# Mutating a minibinder against the molybdopterin synthase sulfur carrier subunit

The target, from Alphaproteobacteria: MPETTRTLHILYFAWLRERVGRSEEELDVPDRVRTVADLIEHLASRDVAHETAFQNRRTVRCAVNQEFAHPLTELQTGDEVAFFPPVTGG

The starting binder, 92 residues long: MSKREKKRILKNLLRKMVKEGKEYQKKYPGESIEGIDFLDEFIEKNLVSKEEEKIIRDFFEERSKDFPEYAKIKNSELEDFLYILLVSVNSQ

Co-folded model of the target and the binder:
């Protein structure tokens, strides 16, 4: 039986978009990638661009289906997952 | 109008603004833009109701008081800004 996967629509904003080199992608992740934290680890392991983009987790915020998410937020097929920098006031 | 209803209207308008912000960026590449100019153009172009106009204008006015950098935005960052606003509304 083939490995079950989650299909996610991933969006990259601001300097993350520039670092990764694209604004969005559709990605099938293994079923063991259950949470936002799992996803970040998975993305960071893909290539140097993603590794660099996600190297400091404090500089990355996440939204799932357009709501702020935290590392333990669970993911489902069809979810939109957006990554962006934290808002800096100064 | 209920808080939930206002929130739903605001979300729908912001979703559309994110899409149109992307197109607006194409018109003015390499410029800083004023958020109020984009908002005025969006409202006029989309024929939003007076009720919807009040909701979205009040929202932007409240945000501009707390974050004056939103008054003038790099064109390349307009969609980013609008998306983050949408997420913030959804998360309240």

The binder lays its fourth helix across the target's strands and neighbouring loops. Target L11, F13, A63, A82 and F84 offer a hydrophobic surface, with charged R17 and E80 and the Q66 to F68 loop supplying polar partners. Every structure here is predicted, and every effect reflects a computed rating of the interface, with nothing measured.

Mutations always refer to the binder. Each round is built on and compared with the baseline, the best design so far.

## Round 1: E69D and Y83Q

Binder E69, in a loop, grazes target T88. Y83, on helix 4, rests on target L11, F13 and A82 and hydrogen-bonds to target E80. The pair scores far below the baseline and is dropped. No reliable pose emerges; losing the ring is a plausible cause, though the mutations are not separated.

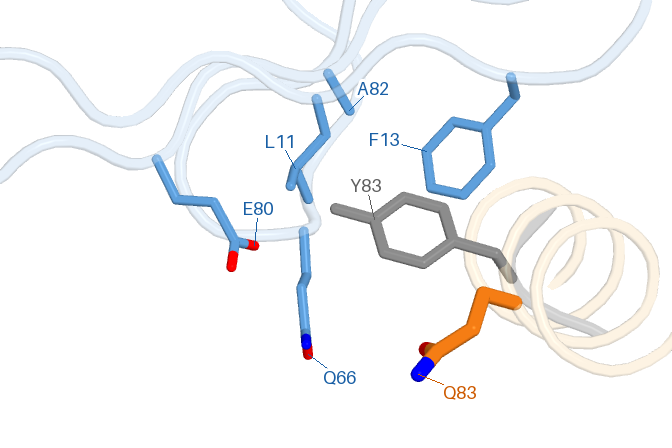
Y83Q, with the old side chain gray, the new one orange, and target residues including L11, F13 and E80 blue. Only one of the repeated predictions is pictured each time, with dashes for its possible hydrogen bonds; the text goes by what most predictions agree on, which may be fewer bonds.

## Round 2: Y83F and N90Y

Binder Y83 offers its hydroxyl to target E80, while N90, two turns along, touches target Q66 and E67 and hydrogen-bonds to the Q66 backbone. The predicted loss is large, so neither mutation stays. The binder cannot be placed confidently, perhaps because both polar contacts are disturbed together.

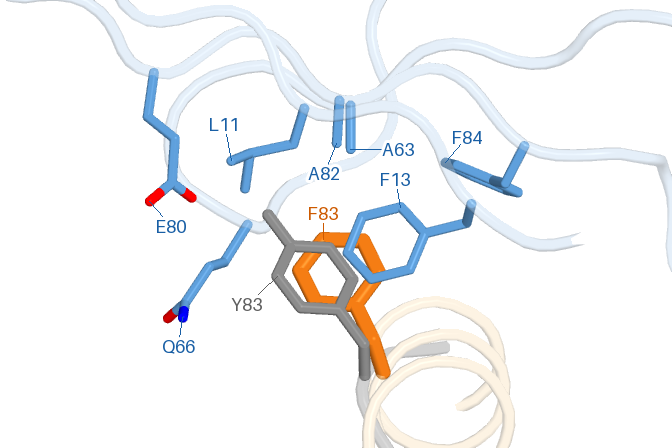
Y83F among target L11, F13, E80 and A82.

## Round 3: D80E and V87I

On helix 4, D80 touches target F13 and A14, hydrogen-bonds to the A14 backbone and forms a salt bridge with R17. Binder V87 nestles against target A63 and Q66 to F68. This variant ranks worse and is set aside. Both side chains grow by a carbon, but with the pose uncertain, neither can be singled out.

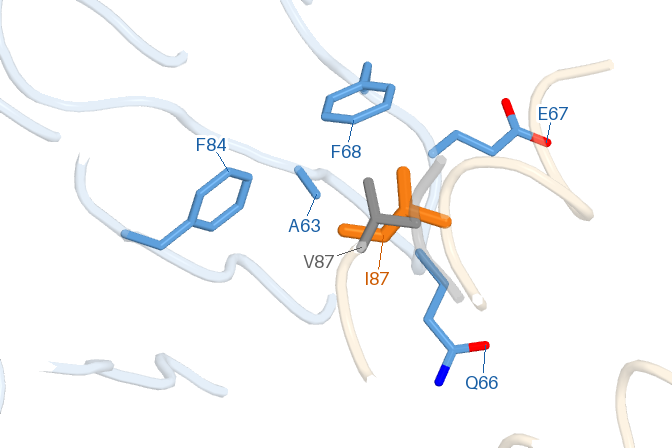
V87I beside target A63, Q66, E67 and F68.

## Round 4: Y70W and D80W

Binder Y70 is a loop residue without a consistent target contact, whereas D80 pairs with target R17. Together the tryptophans are expected to reduce affinity, and the baseline stands. There is no dependable pose, though removing the charge opposite R17 could contribute.

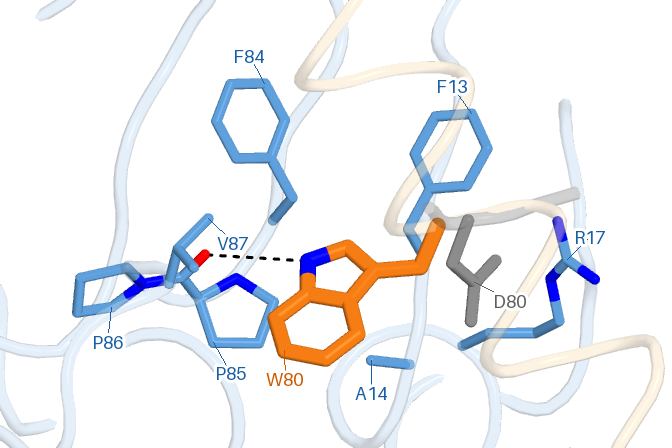
D80W near target F13, A14, R17 and F84.

## Round 5: N90L

The amide of binder N90 hydrogen-bonds to the backbone of target Q66. Leucine scores below the baseline and is discarded. The docking becomes uncertain, and since leucine is similar in size but nonpolar, that hydrogen bond probably matters.

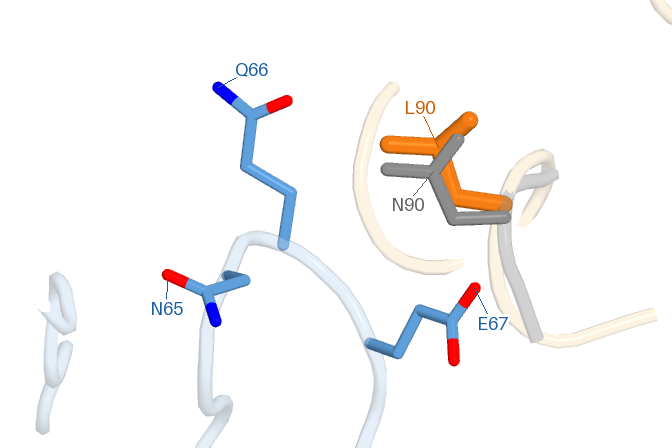
N90L with target N65, Q66 and E67.

## Round 6: Y70V and V87M

Binder Y70 has no regular partner on the target, while V87 sits against target A63 and the Q66 loop. The combination ranks far worse and is not kept. No convincing pose results. Methionine may be too long for this spot, or the loop mutation may unsettle the binder itself.

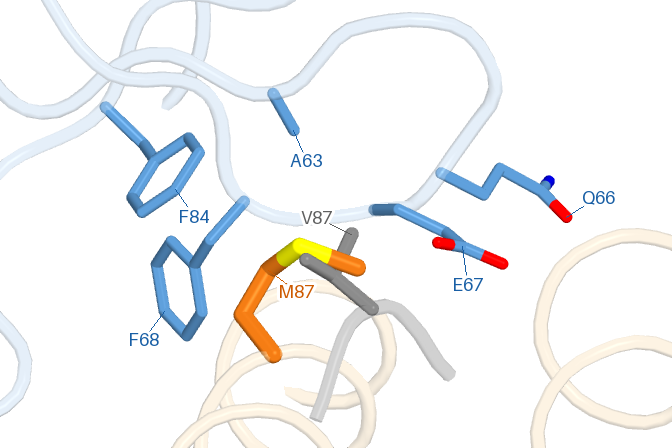
V87M facing target A63, Q66, F68 and F84.

## Round 7: I43V and E79W

Binder I43, on helix 2, makes no lasting target contact, and E79, on helix 4, only brushes target F13. The result is a predicted gain, and both mutations enter the baseline. V43 still has no target partner, but W79 now lies against F13. Covering that hydrophobic ring is the likelier explanation, although neither mutation is tested alone.

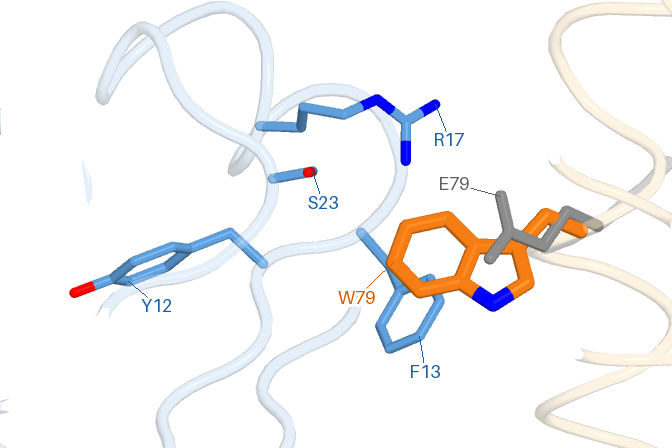
E79W alongside target Y12, F13, R17 and S23.

## Round 8: Y83L

In this baseline, binder Y83 contacts target L11, F13, Q66 and A82 and still bonds to target E80. Leucine brings a large predicted loss, so tyrosine stays. The pose is unresolved; hydrophobicity alone seems unable to replace the ring and its hydroxyl.

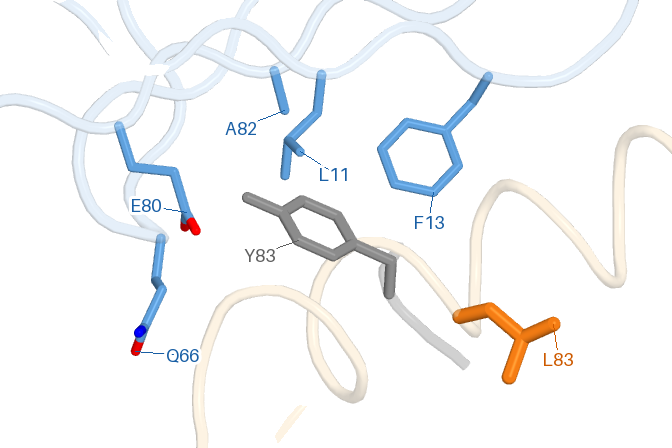
Y83L amid target L11, F13, E80 and A82.

## Round 9: L86F

Binder L86, on helix 4, makes only glancing contact with target Q66. Phenylalanine scores far below the baseline and is rejected. No trustworthy pose remains, and so light a contact does not explain so large an effect.

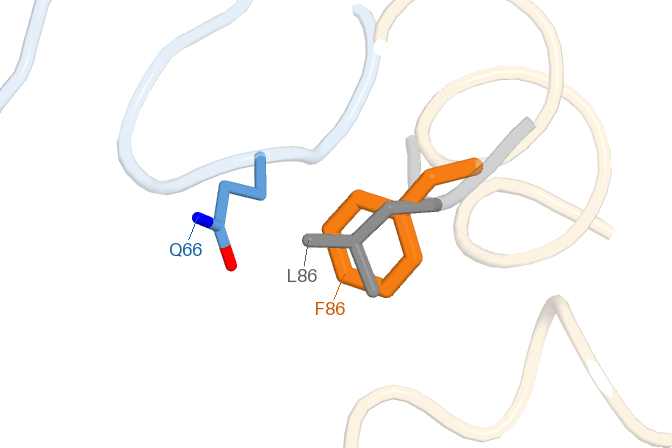
L86F next to target Q66.

## Round 10: S91A

Near the end of helix 4, S91 touches target F68 and hydrogen-bonds to its backbone. Alanine ranks worse, leaving the baseline as it is. It still touches F68, but the bond is gone, as are the contacts of binder I84 with target F84 and binder V87 with target E67. The hydroxyl may hold this end of the helix in place.

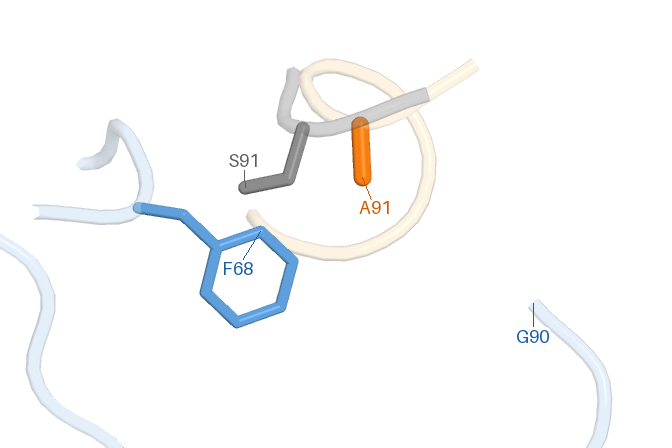
S91A near target F68 and G90, with the old binder laid onto the new pose.

## Round 11: D80E

Binder D80 meets target F13, the A14 backbone and the charge of R17. Glutamate is expected to enhance affinity and is carried forward. It keeps those interactions, while binder Y83 adds packing against target E80 and binder I84 reaches target F13. The longer acid may let the helix settle more snugly. This also casts suspicion on V87I in round 3, although the baseline there differs.

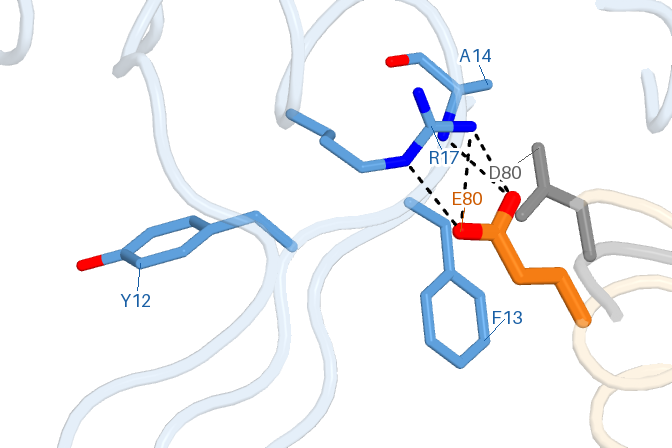
D80E with target Y12, F13, A14 and R17.

## Round 12: Y83H

Binder Y83 now lies against target L11, F13, Q66, A82 and its hydrogen-bond partner E80. With histidine the design ranks far worse, and the mutation is dropped. H83 retains only F13 and Q66, while binder F67 picks up target V87. The smaller, more polar ring probably cannot both cover the patch and reach the acid.

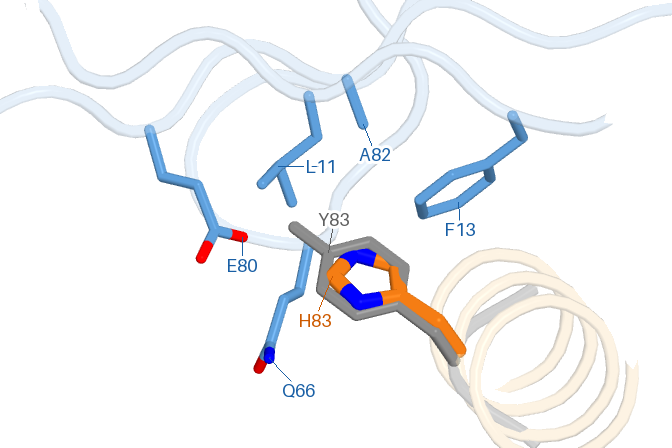
Y83H against target L11, F13, Q66 and E80.

## Round 13: S91V

The hydroxyl of binder S91 bonds to the backbone of target F68. Valine gives a predicted loss and is not retained. It touches F68 without that bond, and new contacts join binder F67, W79 and L86 to target V87, L11 and Q66, respectively. As with alanine, the missing hydroxyl is the likely cost, and extra packing apparently fails to repay it.

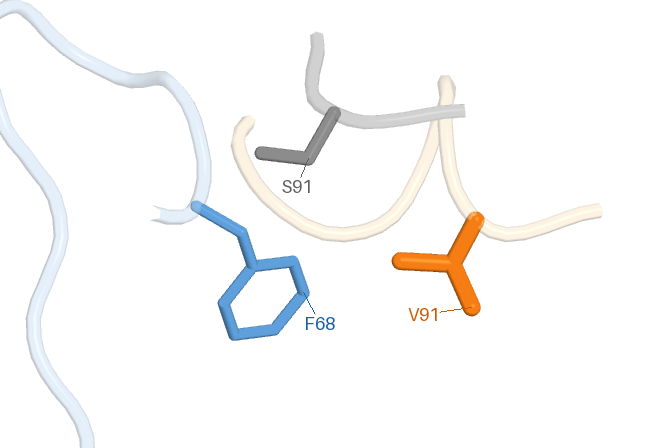
S91V beside target F68, with the old binder superimposed on the new pose.

## Round 14: W79I

The indole of binder W79 leans on target F13. Isoleucine is expected to reduce affinity sharply, so tryptophan remains. I79 hardly reaches F13, the pose shifts, and binder I84 loses F13 too. A short, branched side chain seems unable to span the gap.

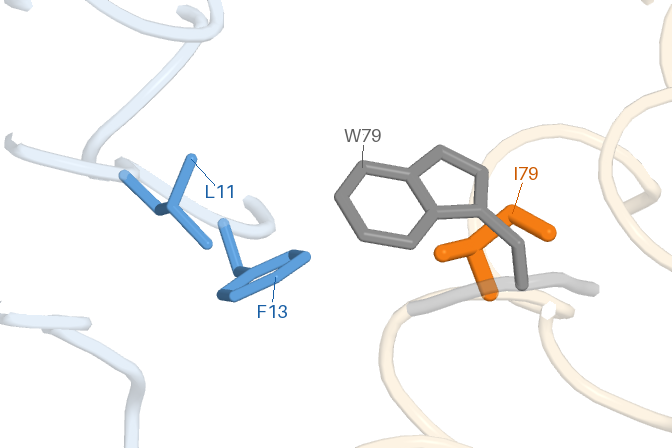
W79I opposite target L11 and F13.

## Round 15: W79R

Arginine replaces the same binder tryptophan that covers target F13. It scores far below the baseline and is discarded. R79 finds no stable partner, though binder F67 gains contact with target V87. Length alone appears insufficient where a broad aromatic face fits.

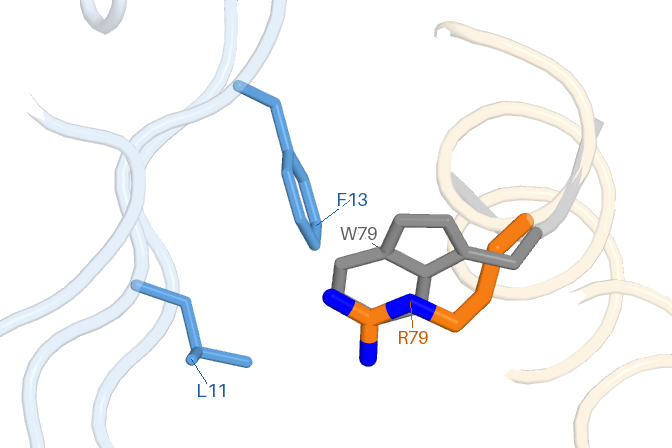
W79R with target L11 and F13.

## Round 16: Y83I

Binder Y83 spans the patch around target L11, F13 and A82 to bond with target E80. The predicted loss with isoleucine is large, and the baseline holds. No reliable pose is found. Like leucine, isoleucine lacks the flat ring and polar tip that this site appears to need.

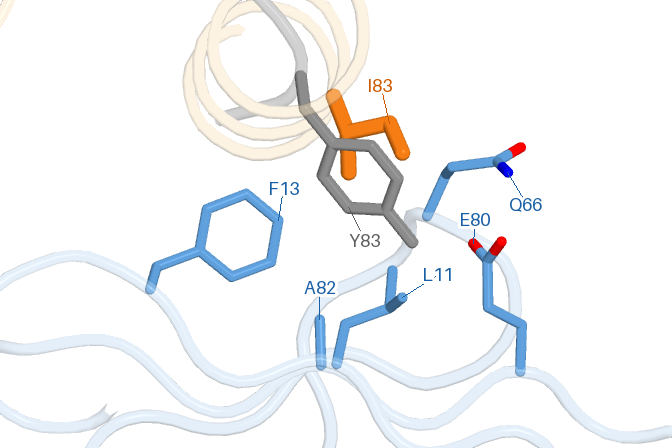
Y83I surrounded by target L11, F13, Q66, E80 and A82.

## Round 17: K22Y

Binder K22, on helix 1, has no persistent contact with the target. Tyrosine scores above the baseline and is kept. Y22 rests against target E24, a strand residue, and hydrogen-bonds to it, which probably helps by extending the interface beyond helix 4.

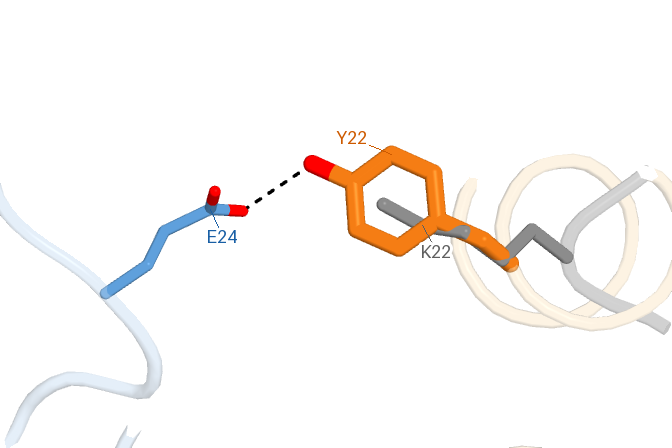
K22Y beside target E24.

## The design with K22Y, I43V, E79W and D80E

The best design overall: MSKREKKRILKNLLRKMVKEGYEYQKKYPGESIEGIDFLDEFVEKNLVSKEEEKIIRDFFEERSKDFPEYAKIKNSELWEFLYILLVSVNSQ

It ranks far better than the start, and its interface is predicted with confidence.

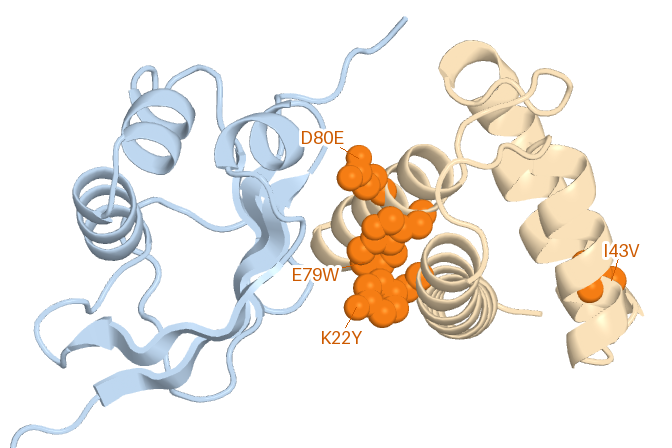
The whole final complex, with the target pale blue, the binder pale orange and side chains that differ from the start as orange spheres.

## What this target wants

The predictions favor a helix that covers the hydrophobic surface around target F13 and is secured by polar contacts at both ends. At its centre they favor tyrosine at binder position 83, with the ring on target L11, F13 and A82 and the hydroxyl on target E80. Leucine, isoleucine and histidine each rank far worse, as do the pairs containing glutamine or phenylalanine. In the final model, binder W79 covers target L11 and F13, binder I84 meets target F13, F84 and V87, and binder V87 fits against target A63 and the Q66 loop.

Around this core, the preferred binder residues are glutamate at 80, for target R17 and the A14 backbone, and asparagine at 90 and serine at 91, for the backbones of target Q66 and F68. From helix 1, Y22 hydrogen-bonds to target E24, and K26 forms a salt bridge with it.

The predictions disfavor replacing binder Y83, trading the aromatic face at 79 for a branched or charged side chain, and putting nonpolar residues at 90 or 91. They also argue against phenylalanine at 86 and, less certainly because the evidence comes from paired mutations, against side chains larger than valine at 87.